Designing a minibinder against a Stentor DUF1279 protein

The target was a DUF1279 domain-containing protein from Stentor coeruleus.

Target sequence: MASLFENWKKHLEEIGIDKNQIIKGTFVFTGIASLYVTSLWGLCYVLSPTRYLVNTIKWNYLTKAYENGMMKAKEAKFLQKMPEQYRGRLTLSFGEMLALKVVLAPVGLPFKVWLTVKIMQVTNQR

Starting binder: SSKDLAEGFKEFFEIQFIIFALFNEIIQLASNKKGSKNAKKKFIKLFKKLLKAEPEQDDTAINILDEL

Co-folded model of the target and the binder:
């Protein structure tokens, strides 16, 4: 990670990209990514769409992502600290969110990046 | 611990920086139309790498939340 970060930093400096815009863009992207994850988690909490899709489409990639996401959710300590009343549903929906996020990444990542650019364009106008 | 939390935020922020840097490069290359073949090849390679990093980023985020 550190060497990858340094390589990209050098590359951006070579093509003359403003360092302040990169920092602002990173903060904007982080905010958008957080909203995306939170929204996706809320969707999974209300509808359980990932479990429905696993049982309906029977796609091995989705099933593997579902199993991996559920394993991570069950091991997450912050979820174990949640009020007992909601803990089960929060844990299941978090695992579903992780799985769906991975499967949707080829579309979700470009979407988050596109939205970041739109916000940067608006906030950079005089 | 504070040290583990700081390392988690550093890793998380570095991944976010890389994703944004990739996008900014693509925007500039598309605007110039110059070198678009080379930029397209680099984008596809890095985009695939970032897609494989999605589970790793999730692990980093969970570690941060667990430390809070």
């Amino acid at each position: 990670m550190a060497s990858l970060f340094e390589n990209w930093k050098k590359h951006l400096e070579e093509i003359g990209i403003d360092k302040n815009q990169i920092i602002k863009g990173t903060f904007v992207f982080t905010g958008i990514a957080s909203l995306y994850v939170t929204s996706l988690w809320g969707l999974c909490y209300v509808l359980s769409p990932t479990r429905y899709l696993v049982n309906t489409i029977k796609w091995n990639y989705l099933t593997k992502a579902y199993e991996n996401g559920m394993m991570k959710a069950k091991e997450a300590k912050f979820l174990q600290k949640m009020p007992e009343q909601y803990r089960g549903r929060l844990t299941l929906s978090f695992g579903e969110m992780l799985a769906l996020k991975v499967v949707l990444a080829p579309v979700g990542l470009p979407f988050k990046v596109w939205l970041t650019v739109k916000i940067m364009q608006v906030t950079n106008q005089r | 611990s504070s040290k583990d939390l700081a390392e988690g935020f550093k890793e998380f922020f570095e991944i976010q920086f890389i994703i944004f840097a990739l996008f900014n490069e693509i925007i500039q290359l598309a605007s110039n139309k110059k070198g678009s073949k080379n930029a397209k090849k680099k984008f596809i390679k890095l985009f695939k790498k970032l897609l494989k990093a999605e589970p790793e980023q999730d692990d980093t985020a969970i570690n941060i939340l667990d430390e809070l």

None of these binders was made or tested; all structures and binding effects were computed predictions.

Glutamate in place of the binder's Asp66 left its predicted hold on the target looser than that of the starting design, the initial running best. Asp66, in the second helix, had hydrogen-bonded to the backbone of target Lys77 and Phe78. Glutamate kept the Lys77 bond and added a backbone bond to target Lys81, but lost Phe78 and the packing against Ala76. With the charge unchanged, the extra length was the likely problem.

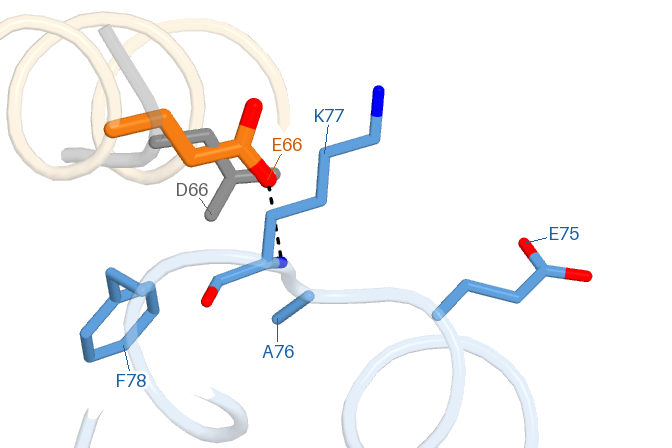
Glutamate in place of Asp66 near target Ala76, Lys77 and Phe78, with the old side chain gray, the new one orange and target residues blue. In every panel, a dashed line is a polar contact in that particular model; the text follows the consensus of the predictions, so the two can differ.

With leucine in place of Ile62, also in the second helix, the modelled interaction lost strength against the running best. Leucine still met target Phe94 but traded Ala76 for Lys72, and contacts along the binder's first helix disappeared. Both residues are hydrophobic and equal in size, so the branching of the side chain seemed to matter.

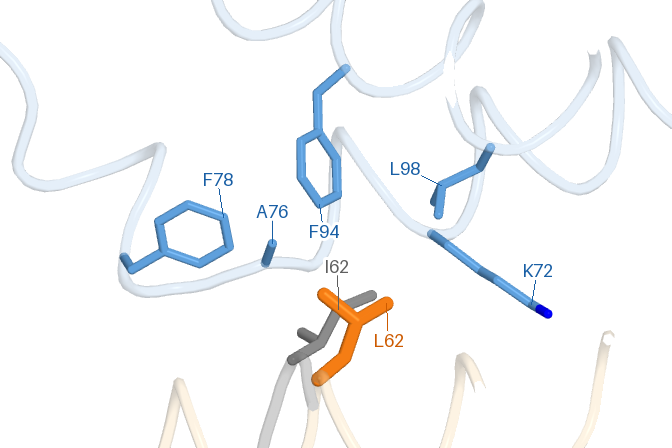
Leucine in place of Ile62, with target Lys72, Ala76 and Phe94.

As for serine in place of Asp58, the binder was predicted to bind far worse. This second-helix aspartate had rested against target Leu98 and formed a salt bridge with Lys101. The variant could not be placed reliably on the target, but a neutral serine cannot supply that charge pairing, a plausible reason for the drop.

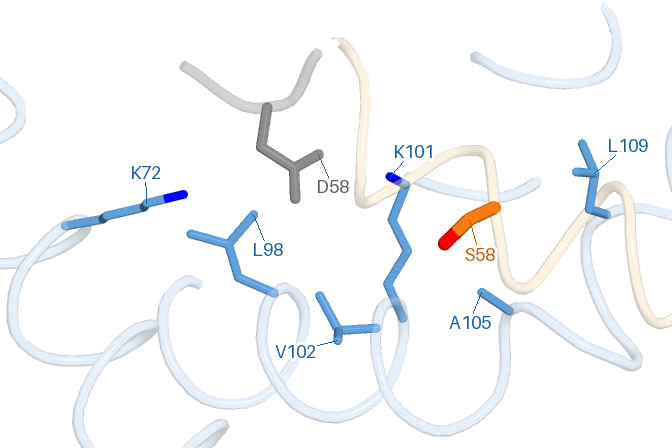
Serine in place of Asp58, overlaid on the earlier pose, with target Leu98 and Lys101.

Tryptophan in place of Phe17, together with arginine in place of Phe20, loosened the computed hold. In the first helix, Phe17 had touched target Phe5, Leu12 and Ile22, while Phe20 had met Ile22, Gly25 and Thr116. The new binding geometry was uncertain. Added bulk or a charge on this largely nonpolar surface could have been responsible, and the two effects could not be separated.

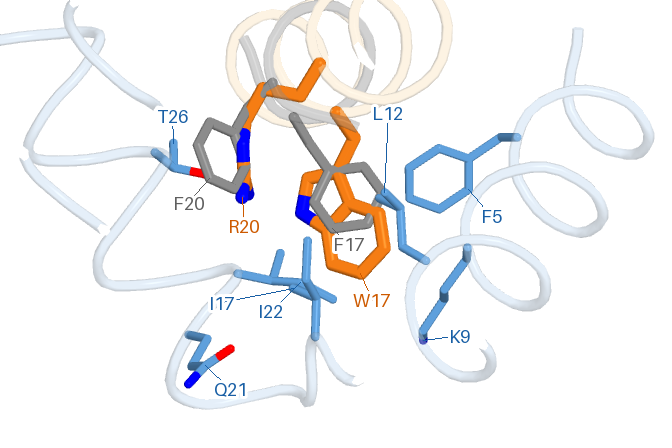
Tryptophan and arginine in place of Phe17 and Phe20, with target Phe5, Leu12 and Ile22.

The variant with asparagine in place of Leu50 and valine in place of Leu51 lost a great deal of predicted strength. These second-helix leucines had covered a hydrophobic stretch of the target, the first at Leu109 and the second at Ala105 and Pro106. No dependable arrangement emerged, though a polar residue beside a shorter one would probably cover that stretch poorly.

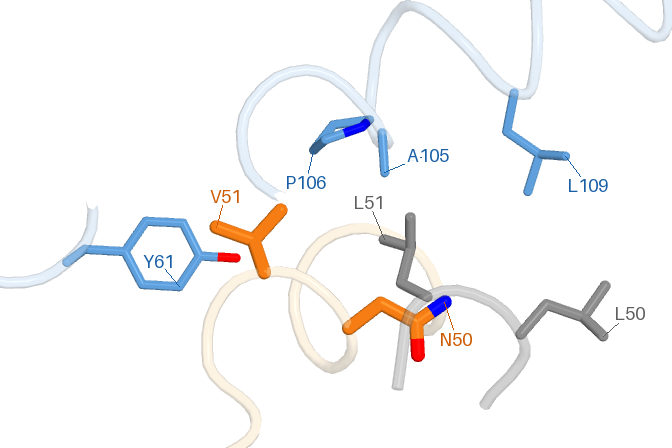
Asparagine and valine in place of Leu50 and Leu51, overlaid on the earlier pose, with target Ala105, Pro106 and Leu109.

With aspartate in place of Glu56, the binder was expected to bind about as well as before, and the substitution was not kept. The second-helix glutamate had only grazed target Met1, and aspartate found no lasting partner. Binder Ile18 also lost contact with target Leu4, at no evident cost.

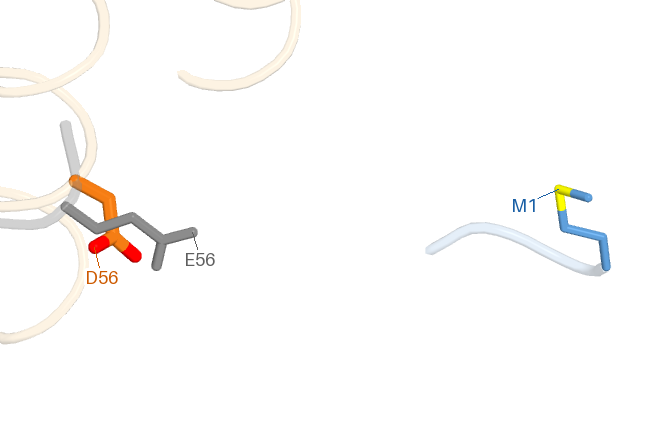
Aspartate in place of Glu56, with target Met1.

Tryptophan in place of Gln16 left the predicted hold far looser, so the starting design remained the running best. Gln16, in the first helix, had lain against target Phe29. The variant's position on the target was unresolved, but the large double ring may simply have needed more room than the site offered.

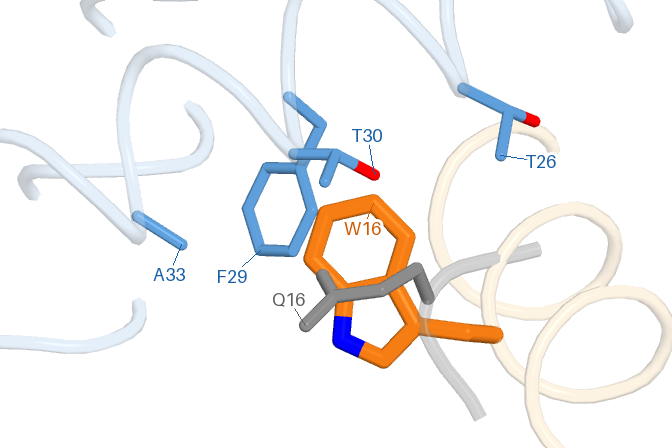
Tryptophan in place of Gln16, overlaid on the earlier pose, with target Phe29 and Thr30.

With histidine in place of Gln16, the modelled interaction gained strength, and this variant became the running best. Histidine kept the contact with target Phe29 and added Thr30. Next door, binder Phe17 picked up target Trp8, Lys9 and Thr26, although binder Leu46 lost Trp8. A compact, polar ring appeared to fill this site better than a flexible amide, without the bulk of tryptophan.

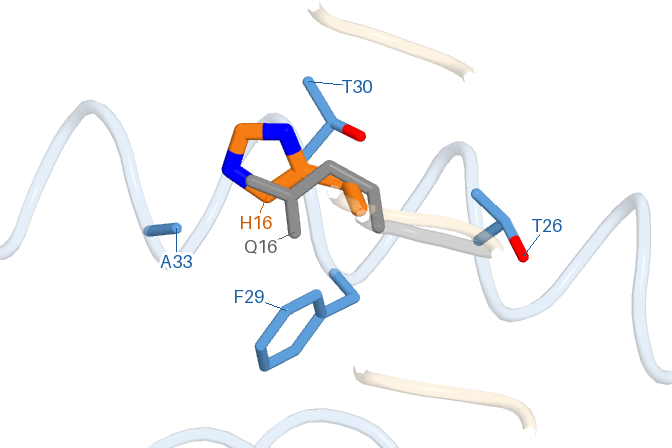
Histidine in place of Gln16, with target Thr26, Phe29 and Thr30.

As for alanine in place of Gln57, predicted binding improved, and the substitution was carried forward alongside His16. The second-helix glutamine had only brushed target Ala33, Lys101 and Lys112, and alanine made no stable contact itself. Elsewhere, binder Ile19 gained packing against target Leu109, binder Asp58 against target Lys101, and binder Asp66 added a backbone hydrogen bond to target Lys81. Some contacts with target Ile22 and Pro106 were lost. Trimming a poorly engaged side chain may have let the helices settle differently, and alanine also favors helix formation.

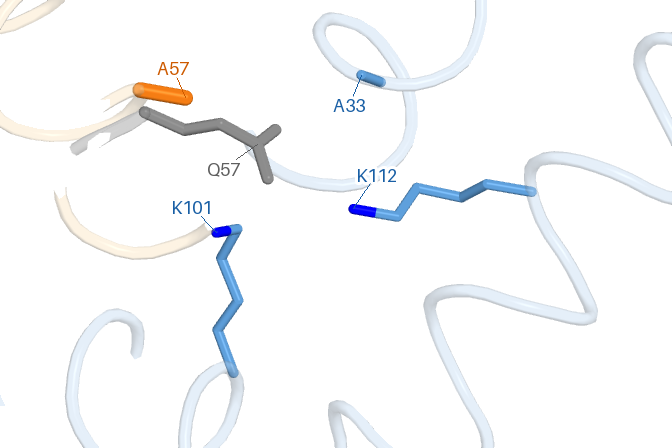
Alanine in place of Gln57, with target Ala33, Lys101 and Lys112.

Tryptophan in place of Glu14 made the computed hold much looser than that of the new running best. Glu14, in the first helix, had leaned on target Phe5. An aromatic partner might seem to suit a phenylalanine, but the variant had no trustworthy binding geometry, and the contacts did not explain a loss this large.

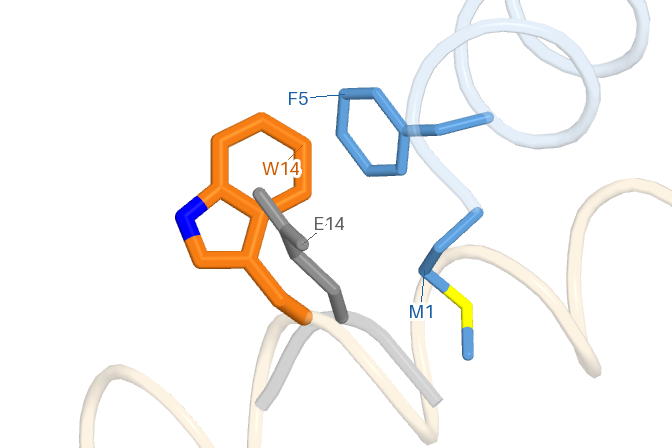
Tryptophan in place of Glu14, overlaid on the earlier pose, with target Met1 and Phe5.

With asparagine in place of Glu54, the predicted interaction weakened sharply. From the second helix, Glu54 had formed salt bridges with target Lys101 and Lys112, made a backbone hydrogen bond to Lys101 and touched Leu109. Where the variant would sit was unclear, but asparagine is shorter and neutral, so it probably lacked both the reach and the charge these lysines called for.

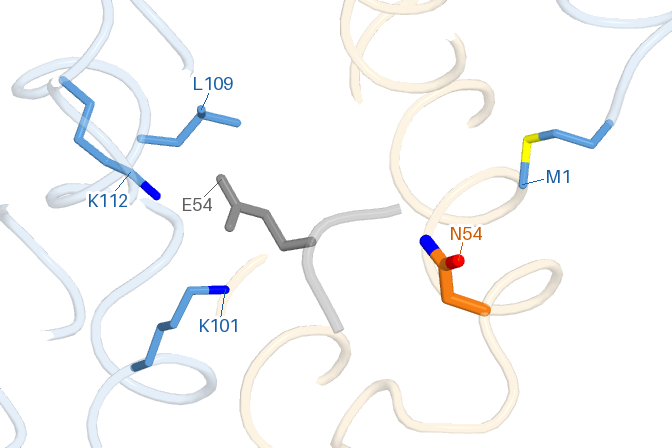
Asparagine in place of Glu54, overlaid on the earlier pose, with target Lys101, Leu109 and Lys112.

Given valine in place of Phe13 and asparagine in place of Asp59, the binder ended up with worse predicted binding. In the first helix, the smaller valine kept target Phe27 but no longer reached Thr26. In the second, the salt bridge to target Lys72 became a hydrogen bond, and binder Glu54 lost target Leu109. Either substitution, or both, could have caused the decline.

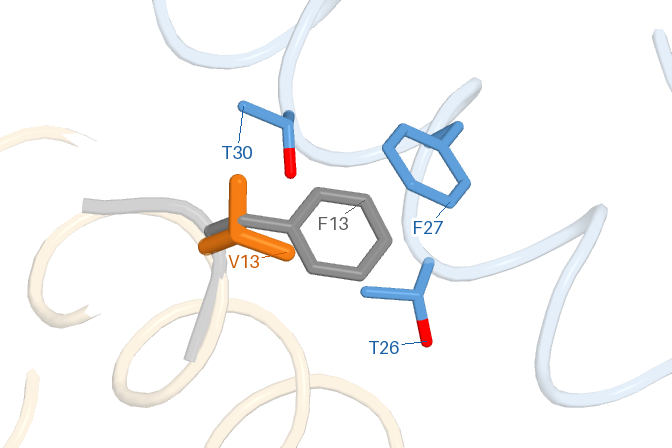
Valine in place of Phe13, with target Thr26, Phe27 and Thr30.

Glutamine in place of His16, restoring the starting residue, left the modelled hold far looser. Glutamine touched target Thr30 but not Phe29, while binder Phe12 lost its packing against target Thr30 and binder Asp58 its packing against target Lys101. This supported the case for histidine and hinted that the benefit of Ala57 depended on it.

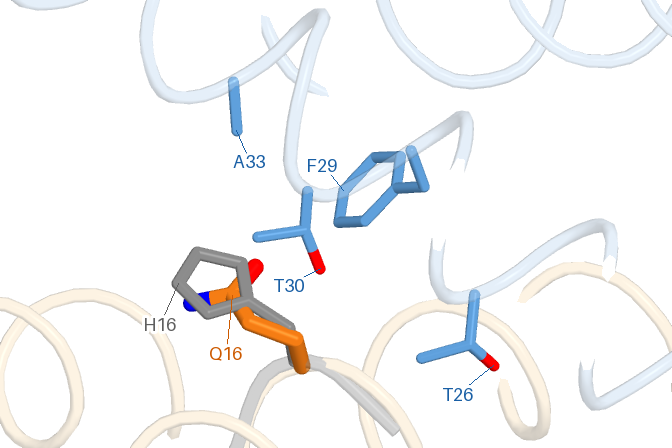
Glutamine in place of His16, with target Phe29 and Thr30.

The variant with leucine in place of Glu56 roughly matched the predicted strength of the running best and was not adopted. Like aspartate earlier, leucine gave up a faint contact with target Met1 and made no persistent one of its own. Similar results from an acid and a hydrophobe suggested that this position contributed little.

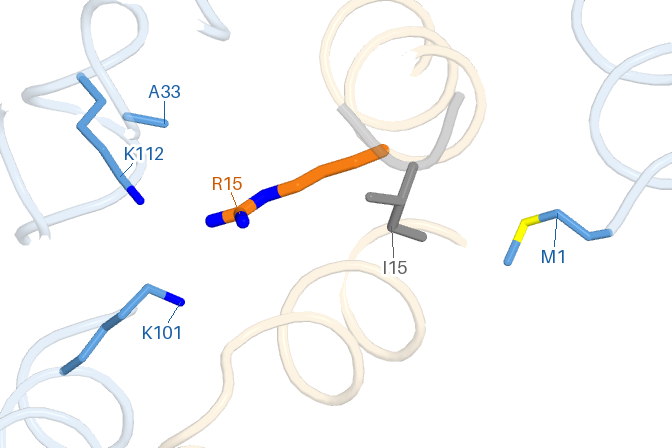
Leucine in place of Glu56, with target Met1.

I have left out one variant and misnumbered a figure above, so the sequence resumes here in its proper order: arginine in place of Ile15 came before the leucine variant, and the preceding close-up belongs to it. That substitution made predicted binding far worse. The first-helix isoleucine had lain against target Met1, and the variant could not be positioned with confidence. A long, charged side chain was probably a poor replacement at this nonpolar contact.

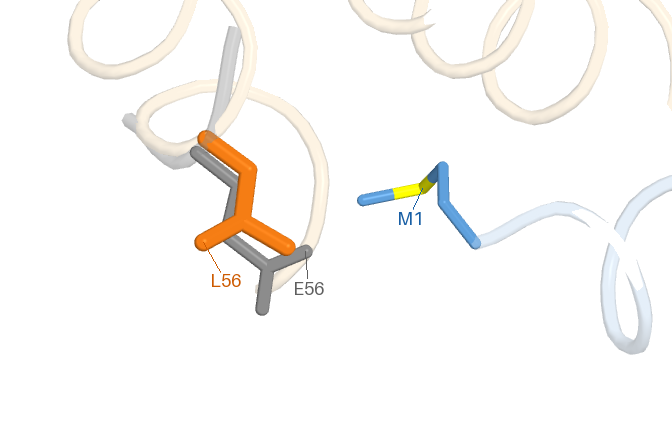
Leucine in place of Glu56, with target Met1.

Arginine in place of Phe13 left the predicted hold far looser. The phenylalanine had packed against target Thr26 and Phe27, whereas arginine only skimmed Thr26. Binder Phe47 and Leu51 regained target Pro106, but binder Asp58 lost its packing against target Lys101. Together with the milder loss in the valine-containing variant, this suggested a preference for a broad, nonpolar side chain.

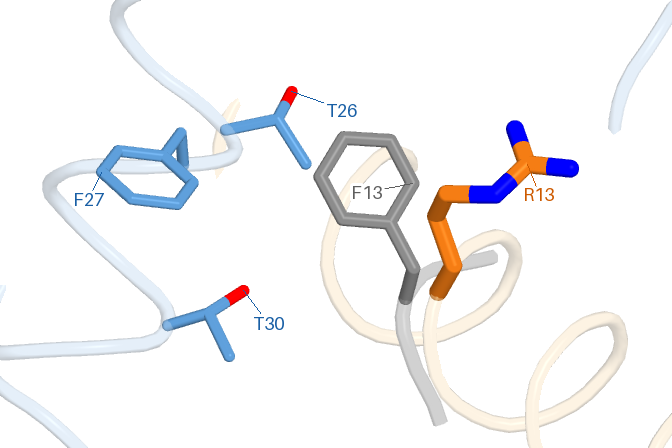
Arginine in place of Phe13, with target Thr26, Phe27 and Thr30.

With aspartate in place of Ile18, the computed interaction lost strength. The first-helix isoleucine had nestled against target Leu4 and Trp8, while aspartate scarcely reached Leu4. Binder Glu14 and Leu22 also parted from target Phe5 and Trp8, respectively. A short, charged residue seemed ill suited to this hydrophobic patch.

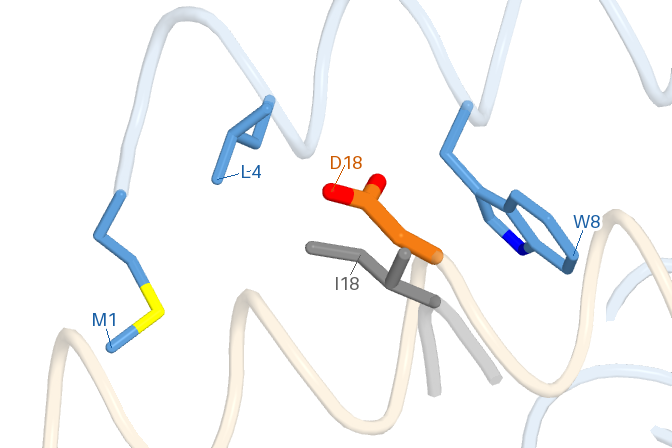
Aspartate in place of Ile18, with target Leu4 and Trp8.

As for histidine in place of Phe17 with serine in place of Leu22, the binder was predicted to bind better, and both were kept. His17 gave up contacts with target Phe5, Trp8, Leu12 and Ile22, but stayed against Thr26 and added a hydrogen bond to it. Ser22 let go of target Trp8 and found no steady partner. Meanwhile, binder Phe20 gained target Ile15, binder Phe23 gained target Leu12, and binder Asn24 hydrogen-bonded to that leucine's backbone. Binder Glu14, Glu54 and Asp66 lost contacts with target Phe5, Leu109 and Lys81, respectively. The first helix seemed to meet the target in a new way, though neither substitution could be credited alone.

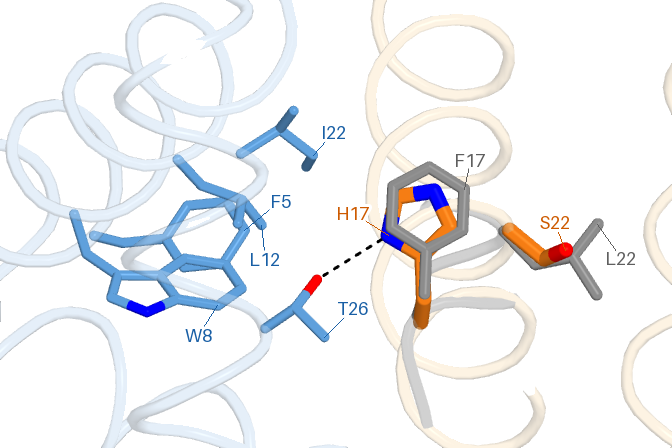
Histidine and serine in place of Phe17 and Leu22, with target Trp8, Leu12 and Thr26.

The best design overall carried His16, His17, Ser22 and Ala57. It was predicted to bind far better than the start, with a confidently modelled interface.

Final binder: SSKDLAEGFKEFFEIHHIIFASFNEIIQLASNKKGSKNAKKKFIKLFKKLLKAEPEADDTAINILDEL

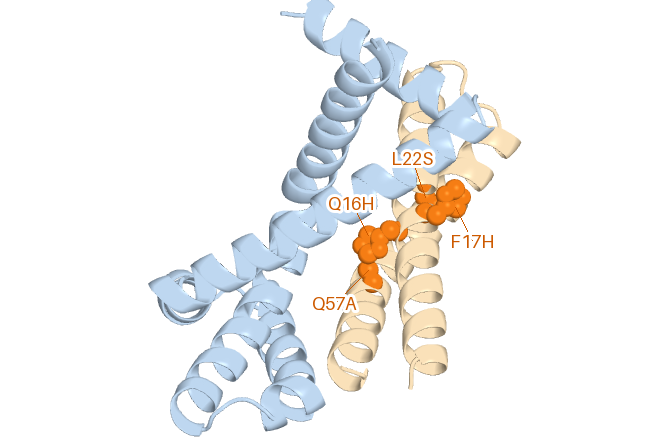
The final complex, with the target pale blue, the binder pale orange and the substituted side chains as orange spheres.

On the binder's second helix, the predictions favored acids facing the target's lysines: Glu54 and Asp58 at Lys101 and, less certainly, Asp59 at Lys72. Shape mattered too, with the short Asp66 preferred against the backbone of target Lys77 and Phe78, and Ile62 against target Ala76 and Phe94. Binder Leu50 supplied hydrophobic cover for target Leu109, position 57 did better with a small residue, and position 56 tolerated both replacements tried.

On the first helix, the predictions favored Phe13 against target Phe27 and a compact histidine at position 16 against target Phe29 and Thr30. His17, hydrogen-bonded to target Thr26, was favored in combination with Ser22, while binder Phe20 and Phe23 covered the hydrophobic surface around target Leu12 and Val113. The changes to avoid were neutralizing the salt-bridging acids, putting charges at nonpolar contacts, and placing tryptophan at binder position 14 or 16.